# Side-chain replacements in a minibinder against a C2 domain-containing protein

The target was a C2 domain-containing protein from Caryophyllales.

Target sequence: MHPQYSQQRMLEINVISAEDLRINGRPIKNNAIAHVRLNNDTEVASTRVDKNGGSYPLWNDKIDLKFPCNAKEIIVQVCCDNNLIGQTIIPAKDIIEDYIPSSYLHLLSYRLRDRQSRRNGIINLSIRVRDC

Starting binder: DYEDVDEDGIEIEIPLPGPNNVSVLILRFDKDDPEDLIERTLNSPEKIMLLANHFDYKLKSESEEEVSKFFEKYRDEIIELLKKKIEEYLASQ

Predicted complex (target, then binder):
Amino acid sequence: MHPQYSQQRMLEINVISAEDLRINGRPIKNNAIAHVRLNNDTEVASTRVDKNGGSYPLWNDKIDLKFPCNAKEIIVQVCCDNNLIGQTIIPAKDIIEDYIPSSYLHLLSYRLRDRQSRRNGIINLSIRVRDC
Amino acid sequence: DYEDVDEDGIEIEIPLPGPNNVSVLILRFDKDDPEDLIERTLNSPEKIMLLANHFDYKLKSESEEEVSKFFEKYRDEIIELLKKKIEEYLASQ
Repeated sequence: MHPQYSQQRMLEINVISAEDLRINGRPIKNNAIAHVRLNNDTEVASTRVDKNGGSYPLWNDKIDLKFPCNAKEIIVQVCCDNNLIGQTIIPAKDIIEDYIPSSYLHLLSYRLRDRQSRRNGIINLSIRVRDC
Repeated sequence: DYEDVDEDGIEIEIPLPGPNNVSVLILRFDKDDPEDLIERTLNSPEKIMLLANHFDYKLKSESEEEVSKFFEKYRDEIIELLKKKIEEYLASQ
């Protein structure tokens, strides 16, 4: 290991499911997809498109992202047919603190909010940070 | 004018204790049928898994086997937690 290079941490994110997703006040029919990114990075990792769950998608998709030390937020967005349904923002400090054990499994459920900050569904996920 | 008091149904928040104490489980229910929330939650293995943090139960993995072990041990406590949170919400209205 080269002492001048910090090993980047990796985020292991399981995008488990979402609930009660709506568009124009009506439950979505299908095709929900989730996108995960860090706010200081253009890299986006995505789930598969859910074809079976309608407005209650179940993905159980594991996503790996590089998690650099300057990352501040983890952004999760849920879309249906290229329309944003809602998003949530997870402060990086809540996943990484010096006292949090490596490989701790964070089990999380967040309210999704649309562009007008109105509630639209719930996202369920887990996050684990891997040190190298 | 607040979206949180809208006709969109009612959400309760169950804190999931963790190192930073910032995560929550958000459960939506119809105030006219709170028992539906309990039934839906108990039938959702993914939600049961999320509740492990509330009870400080360390899952070894996200496998069905690990989640079932937690659920079998904590089934009654989960039901009582959900009832208590529903009652607390309704009393605050």

No experimental measurements were used; all structures and binding effects were computational predictions.

## Binder positions 20 and 62 and their surroundings

Replacing binder glutamate 13 with glutamine, arginine 28 with alanine and glutamate 62 with arginine diminished predicted affinity relative to the parent, here the starting binder. The original residues had formed salt bridges with target Arg111, Asp20 and Lys62, respectively. Losing these charge pairs probably hurt, but the design could not be placed reliably on the target.

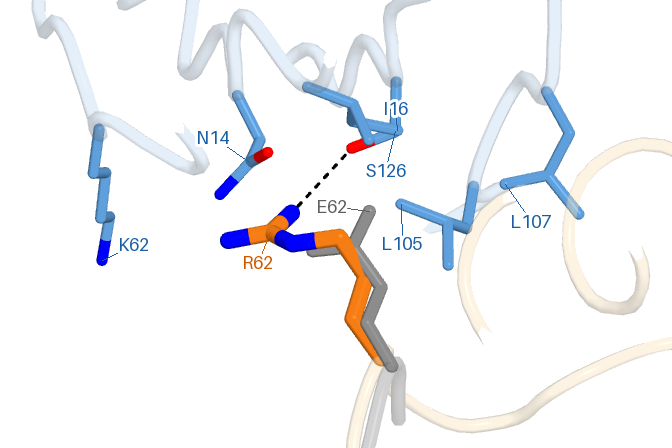
Glutamate 62 to arginine, with the old side chain gray, the new one orange and target residues, including Asn14, Lys62 and Ser126, blue. Each close-up shows one of several predicted models, with close polar atoms joined by dashes; the text follows the consensus of the predictions, so the two can differ.

The combination of asparagine 20 to tyrosine, leucine 50 to glutamine and glutamate 62 to isoleucine seemed to lower predicted affinity. Binder Leu50 had rested against target Leu107 and Leu108, and binder Glu62 had hydrogen-bonded to target Asn14 and Ser126. Both replacements plausibly mismatched those partners, although no dependable complex emerged.

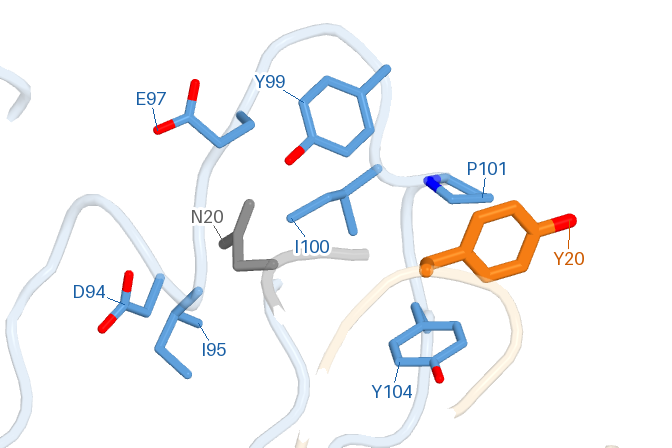
Asparagine 20 to tyrosine, overlaid on the parent's pose near target Asp94 and Tyr99.

A design with asparagine 20 to tyrosine, valine 22 to lysine and isoleucine 26 to valine was predicted to bind far more strongly and became the parent. Binder Asn20 had hydrogen-bonded to target Tyr99 and the backbone of Lys93 and Asp94. The tyrosine instead lay against target Asp94, His106 and Leu108 and hydrogen-bonded to His106.

Binder Lys22 gave up the valine's contact with target Asp94 and only grazed Ser109 and Tyr110, while binder Val26 kept target Ile122 but lost Arg111. The tyrosine's mix of packing and hydrogen bonding offered a possible explanation, but its contribution was not isolated.

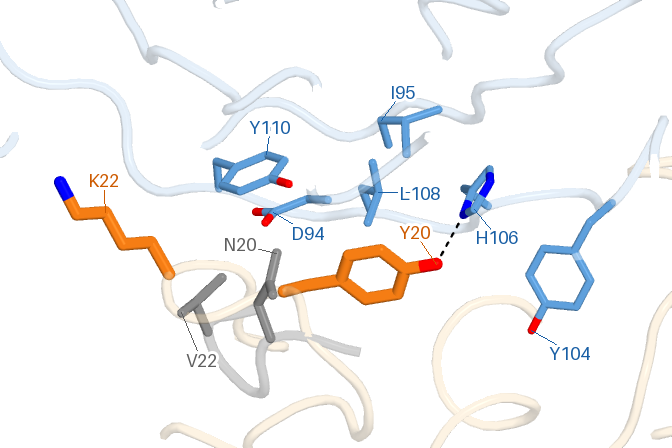
Asparagine 20 to tyrosine and valine 22 to lysine in the new pose, near target His106, Leu108 and Tyr110.

With glutamate 62 to isoleucine alone, computed affinity fell below the parent's. The isoleucine merely brushed target Ile16 and could not reproduce the hydrogen bonds to Asn14 and Ser126, suggesting that this site needed a polar partner.

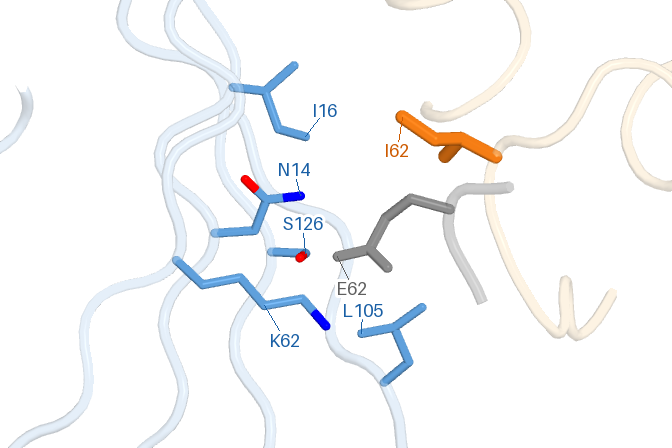
Glutamate 62 to isoleucine beside target Asn14, Ile16 and Ser126.

Together, tyrosine 20 to histidine, asparagine 21 to arginine and leucine 50 to valine appeared to weaken modelled binding. The histidine retained target Leu108 but lost His106, and the shorter valine scarcely reached target Leu107 and Ser109. The arginine gained a salt bridge to target Asp94 but sat near the like-charged Lys93. Reduced packing may have outweighed the new contacts.

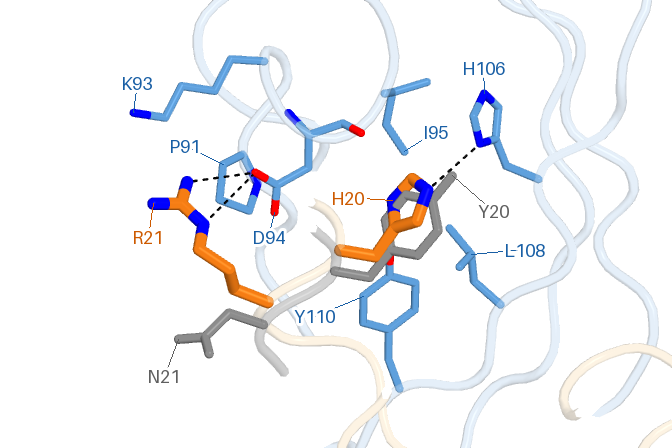
Tyrosine 20 to histidine and asparagine 21 to arginine near target Lys93, Asp94 and His106.

The design carrying only glutamate 62 to arginine was expected to bind far less strongly than the parent. The binder shifted, and the arginine lay against target Ile16 and Leu105 and hydrogen-bonded to Asn60. A long hydrogen-bond donor apparently could not substitute for the carboxylate at target Asn14 and Ser126.

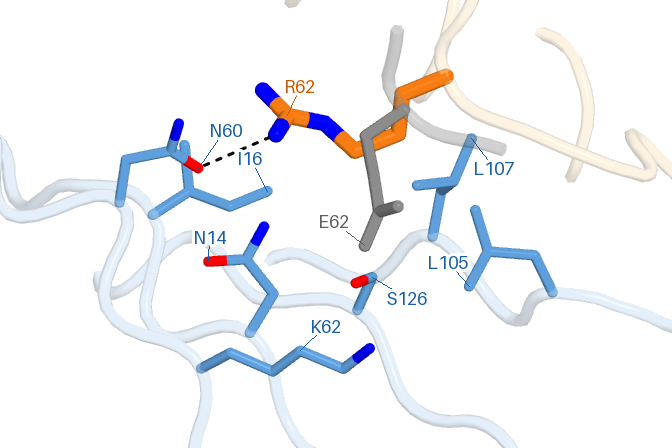
Glutamate 62 to arginine among target Ile16, Asn60 and Leu105.

## Loop position 58 and the second helix

After lysine 58 to methionine, predicted affinity dropped sharply. Both side chains leaned on target Tyr104, so the contacts did not explain the loss.

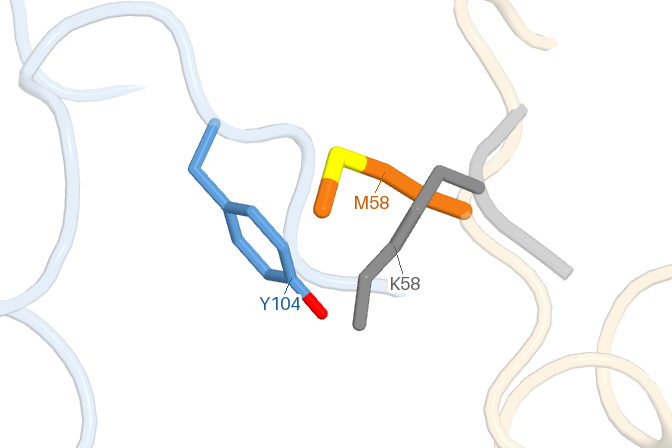
Lysine 58 to methionine beside target Tyr104.

Changing asparagine 21 to threonine, glutamate 46 to arginine and asparagine 53 to glutamine seemed to reduce computed affinity greatly. Faint contacts became a hydrogen bond from the threonine to target Asp94 and packing of the arginine against target Ile16 and Asn124. The glutamine preserved a bond to the backbone of target Leu107. Nothing in these contacts accounted for the decline.

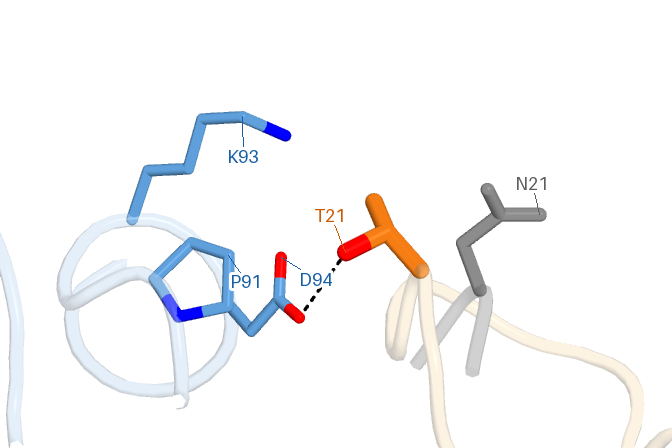
Asparagine 21 to threonine near target Pro91, Lys93 and Asp94.

## The strands facing target Arg111

With glutamate 11 to lysine, tyrosine 20 to tryptophan and glutamate 62 to asparagine, the binder was predicted to hold the target much less strongly. Its position remained uncertain. Binder Glu11 had paired with target Arg111, so charge reversal may have introduced repulsion, although two hydrogen-bonding residues changed as well.

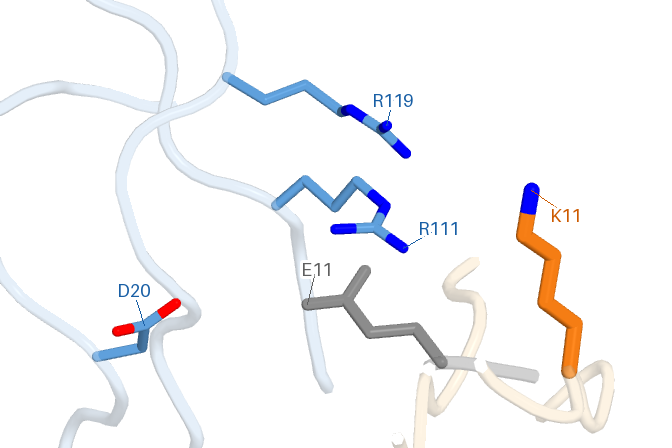
Glutamate 11 to lysine, overlaid on the parent's pose near target Asp20, Arg111 and Arg119.

Modelled affinity was greatly diminished by glutamate 3 to leucine, glutamate 13 to leucine and leucine 50 to phenylalanine. Binder position 3 had no stable contact either way. The phenylalanine added target Ile16 and Asn124 to the leucine's contacts, but binder Leu13 lost the salt bridge to target Arg111. Either that loss or the ring's bulk could have been responsible.

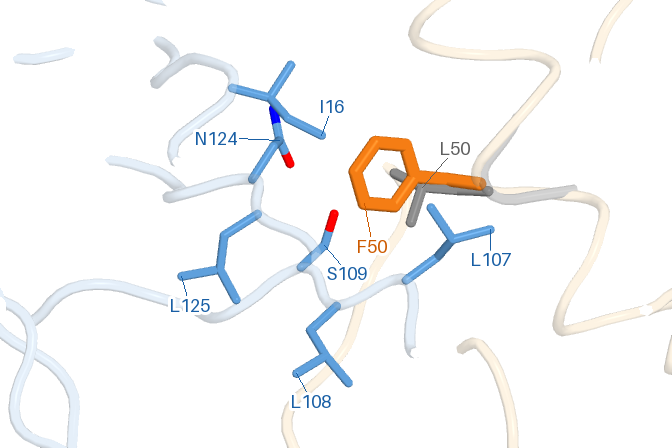
Leucine 50 to phenylalanine among target Ile16, Leu107 and Asn124.

The replacements glutamate 11 to asparagine, valine 26 to alanine and glutamate 46 to glutamine appeared to cut predicted affinity severely. No trustworthy pose was obtained. The changes presumably removed a charge partner for target Arg111 and thinned the packing on Ile122.

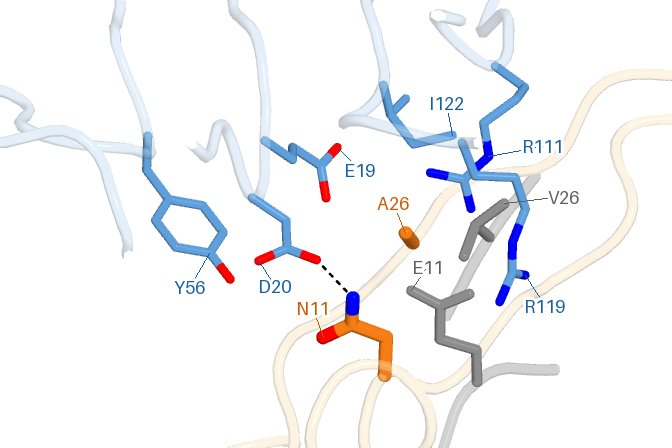
Valine 26 to alanine and glutamate 11 to asparagine near target Arg111 and Ile122.

## The loops and amino terminus

A design combining lysine 22 to glutamate, lysine 58 to leucine and glutamate 62 to glutamine was computed to bind far more weakly. In the parent, these positions had met target Tyr110, Tyr104 and Asn14, respectively. Glutamine can still form hydrogen bonds, but without a reliable complex the cause remained unresolved.

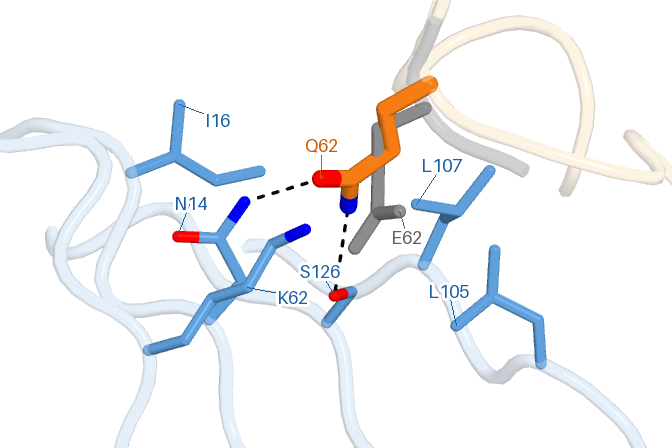
Glutamate 62 to glutamine near target Asn14, Leu105 and Ser126.

For aspartate 1 to phenylalanine, proline 19 to glutamate and lysine 58 to leucine, predicted affinity declined. The binder adopted a different pose in which its Leu58 lost target Tyr104 and its first residue still made no lasting contact. Binder position 19 skimmed target Ser103 instead of Asp94; removing the proline may have loosened that loop.

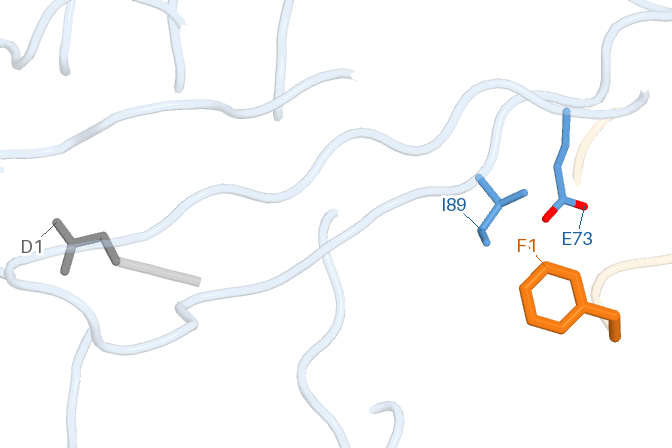
Aspartate 1 to phenylalanine in the new pose, with target Glu73 and Ile89.

Changing tyrosine 2 to glutamate, glutamate 11 to glutamine and glutamate 46 to alanine seemed to weaken modelled binding substantially, and left the pose in doubt. Binder Tyr2 and Glu46 had made only marginal contacts. As in the other designs altering binder Glu11, losing its salt bridge to target Arg111 was a possible cause.

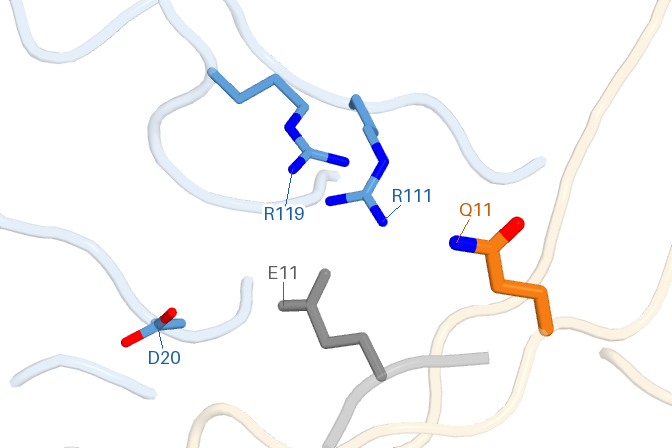
Glutamate 11 to glutamine, overlaid on the parent's pose near target Arg111 and Arg119.

The design with serine 23 to glutamate, asparagine 53 to tyrosine and serine 61 to tyrosine was expected to bind much less tightly. Binder Ser23 and Asn53 had hydrogen-bonded to the target backbone at Ser109 and Leu107, while binder Ser61 had lightly touched target Leu105 and Arg128. Larger side chains may not have fitted, though no credible pose was available to confirm this.

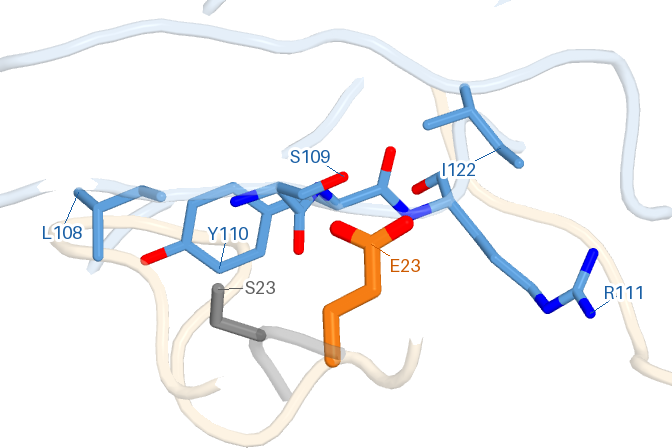
Serine 23 to glutamate, overlaid on the parent's pose near target Ser109 and Tyr110.

## Along target Tyr104 to Leu108

With lysine 58 to asparagine, predicted affinity improved, and this design became the parent. The asparagine stayed against target Tyr104 and added a hydrogen bond to the backbone of Leu105. Elsewhere, binder Glu46 bonded to target Ser17 while nearing the like-charged Glu19, and binder Leu50 lost target Leu108 and Ser109. The short amide's backbone bond, unavailable to methionine or leucine side chains, probably explained the gain.

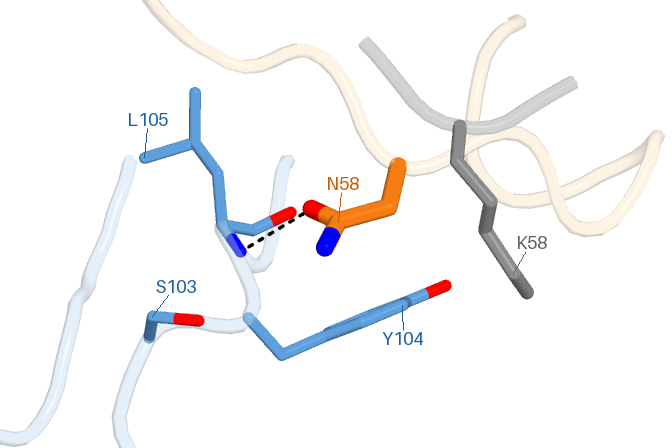
Lysine 58 to asparagine beside target Ser103, Tyr104 and Leu105.

Jointly, aspartate 4 to serine, tyrosine 20 to phenylalanine and asparagine 53 to leucine appeared to diminish computed affinity greatly. In a changed pose, the phenylalanine met target Leu105 and Arg128 instead of His106 and Leu108. The leucine lost the asparagine's hydrogen bonds to target Tyr104 and the backbone of Leu105 and Leu107, and binder position 4 remained unengaged. The missing hydroxyl and amide may have helped orient the binder.

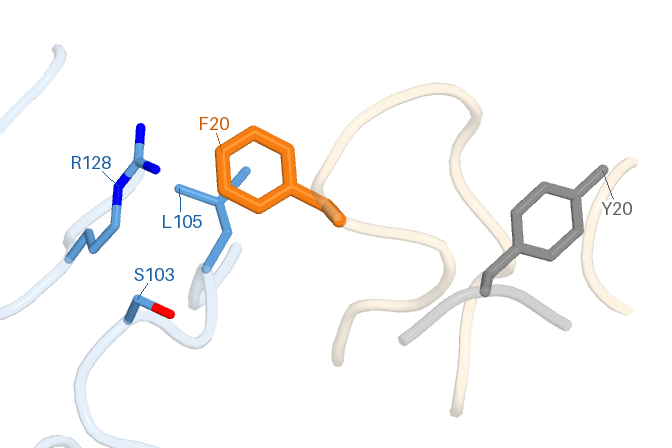
Tyrosine 20 to phenylalanine in the new pose, near target Ser103, Leu105 and Arg128.

## The whole interface

The best design carried asparagine 20 to tyrosine, valine 22 to lysine, isoleucine 26 to valine and lysine 58 to asparagine. It was predicted to bind far better than the starting binder, through a confidently modelled interface.

Final binder: DYEDVDEDGIEIEIPLPGPYNKSVLVLRFDKDDPEDLIERTLNSPEKIMLLANHFDYNLKSESEEEVSKFFEKYRDEIIELLKKKIEEYLASQ

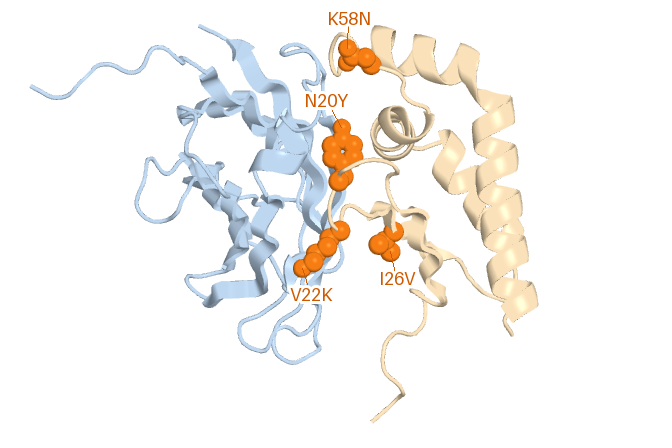
The final complex, with the target pale blue, the binder pale orange and side chains differing from the start as orange spheres.

The predictions favored a binder that followed target residues 104 to 110 with well-placed hydrogen bonds: tyrosine at binder position 20, serine at 23 and asparagines at 53 and 58. They also favored glutamate at 62 for target Asn14 and Ser126, glutamates at 11 and 13 for target Arg111, and moderately sized aliphatic residues at 26 and 50 for target Ile122 and Leu107. Only positions 58 and 62 were varied alone, so the other preferences were less certain. The changes to avoid, by these predictions, were removing or reversing those acidic charges, making the hydrogen-bonding residues nonpolar and adding bulk beside the target backbone.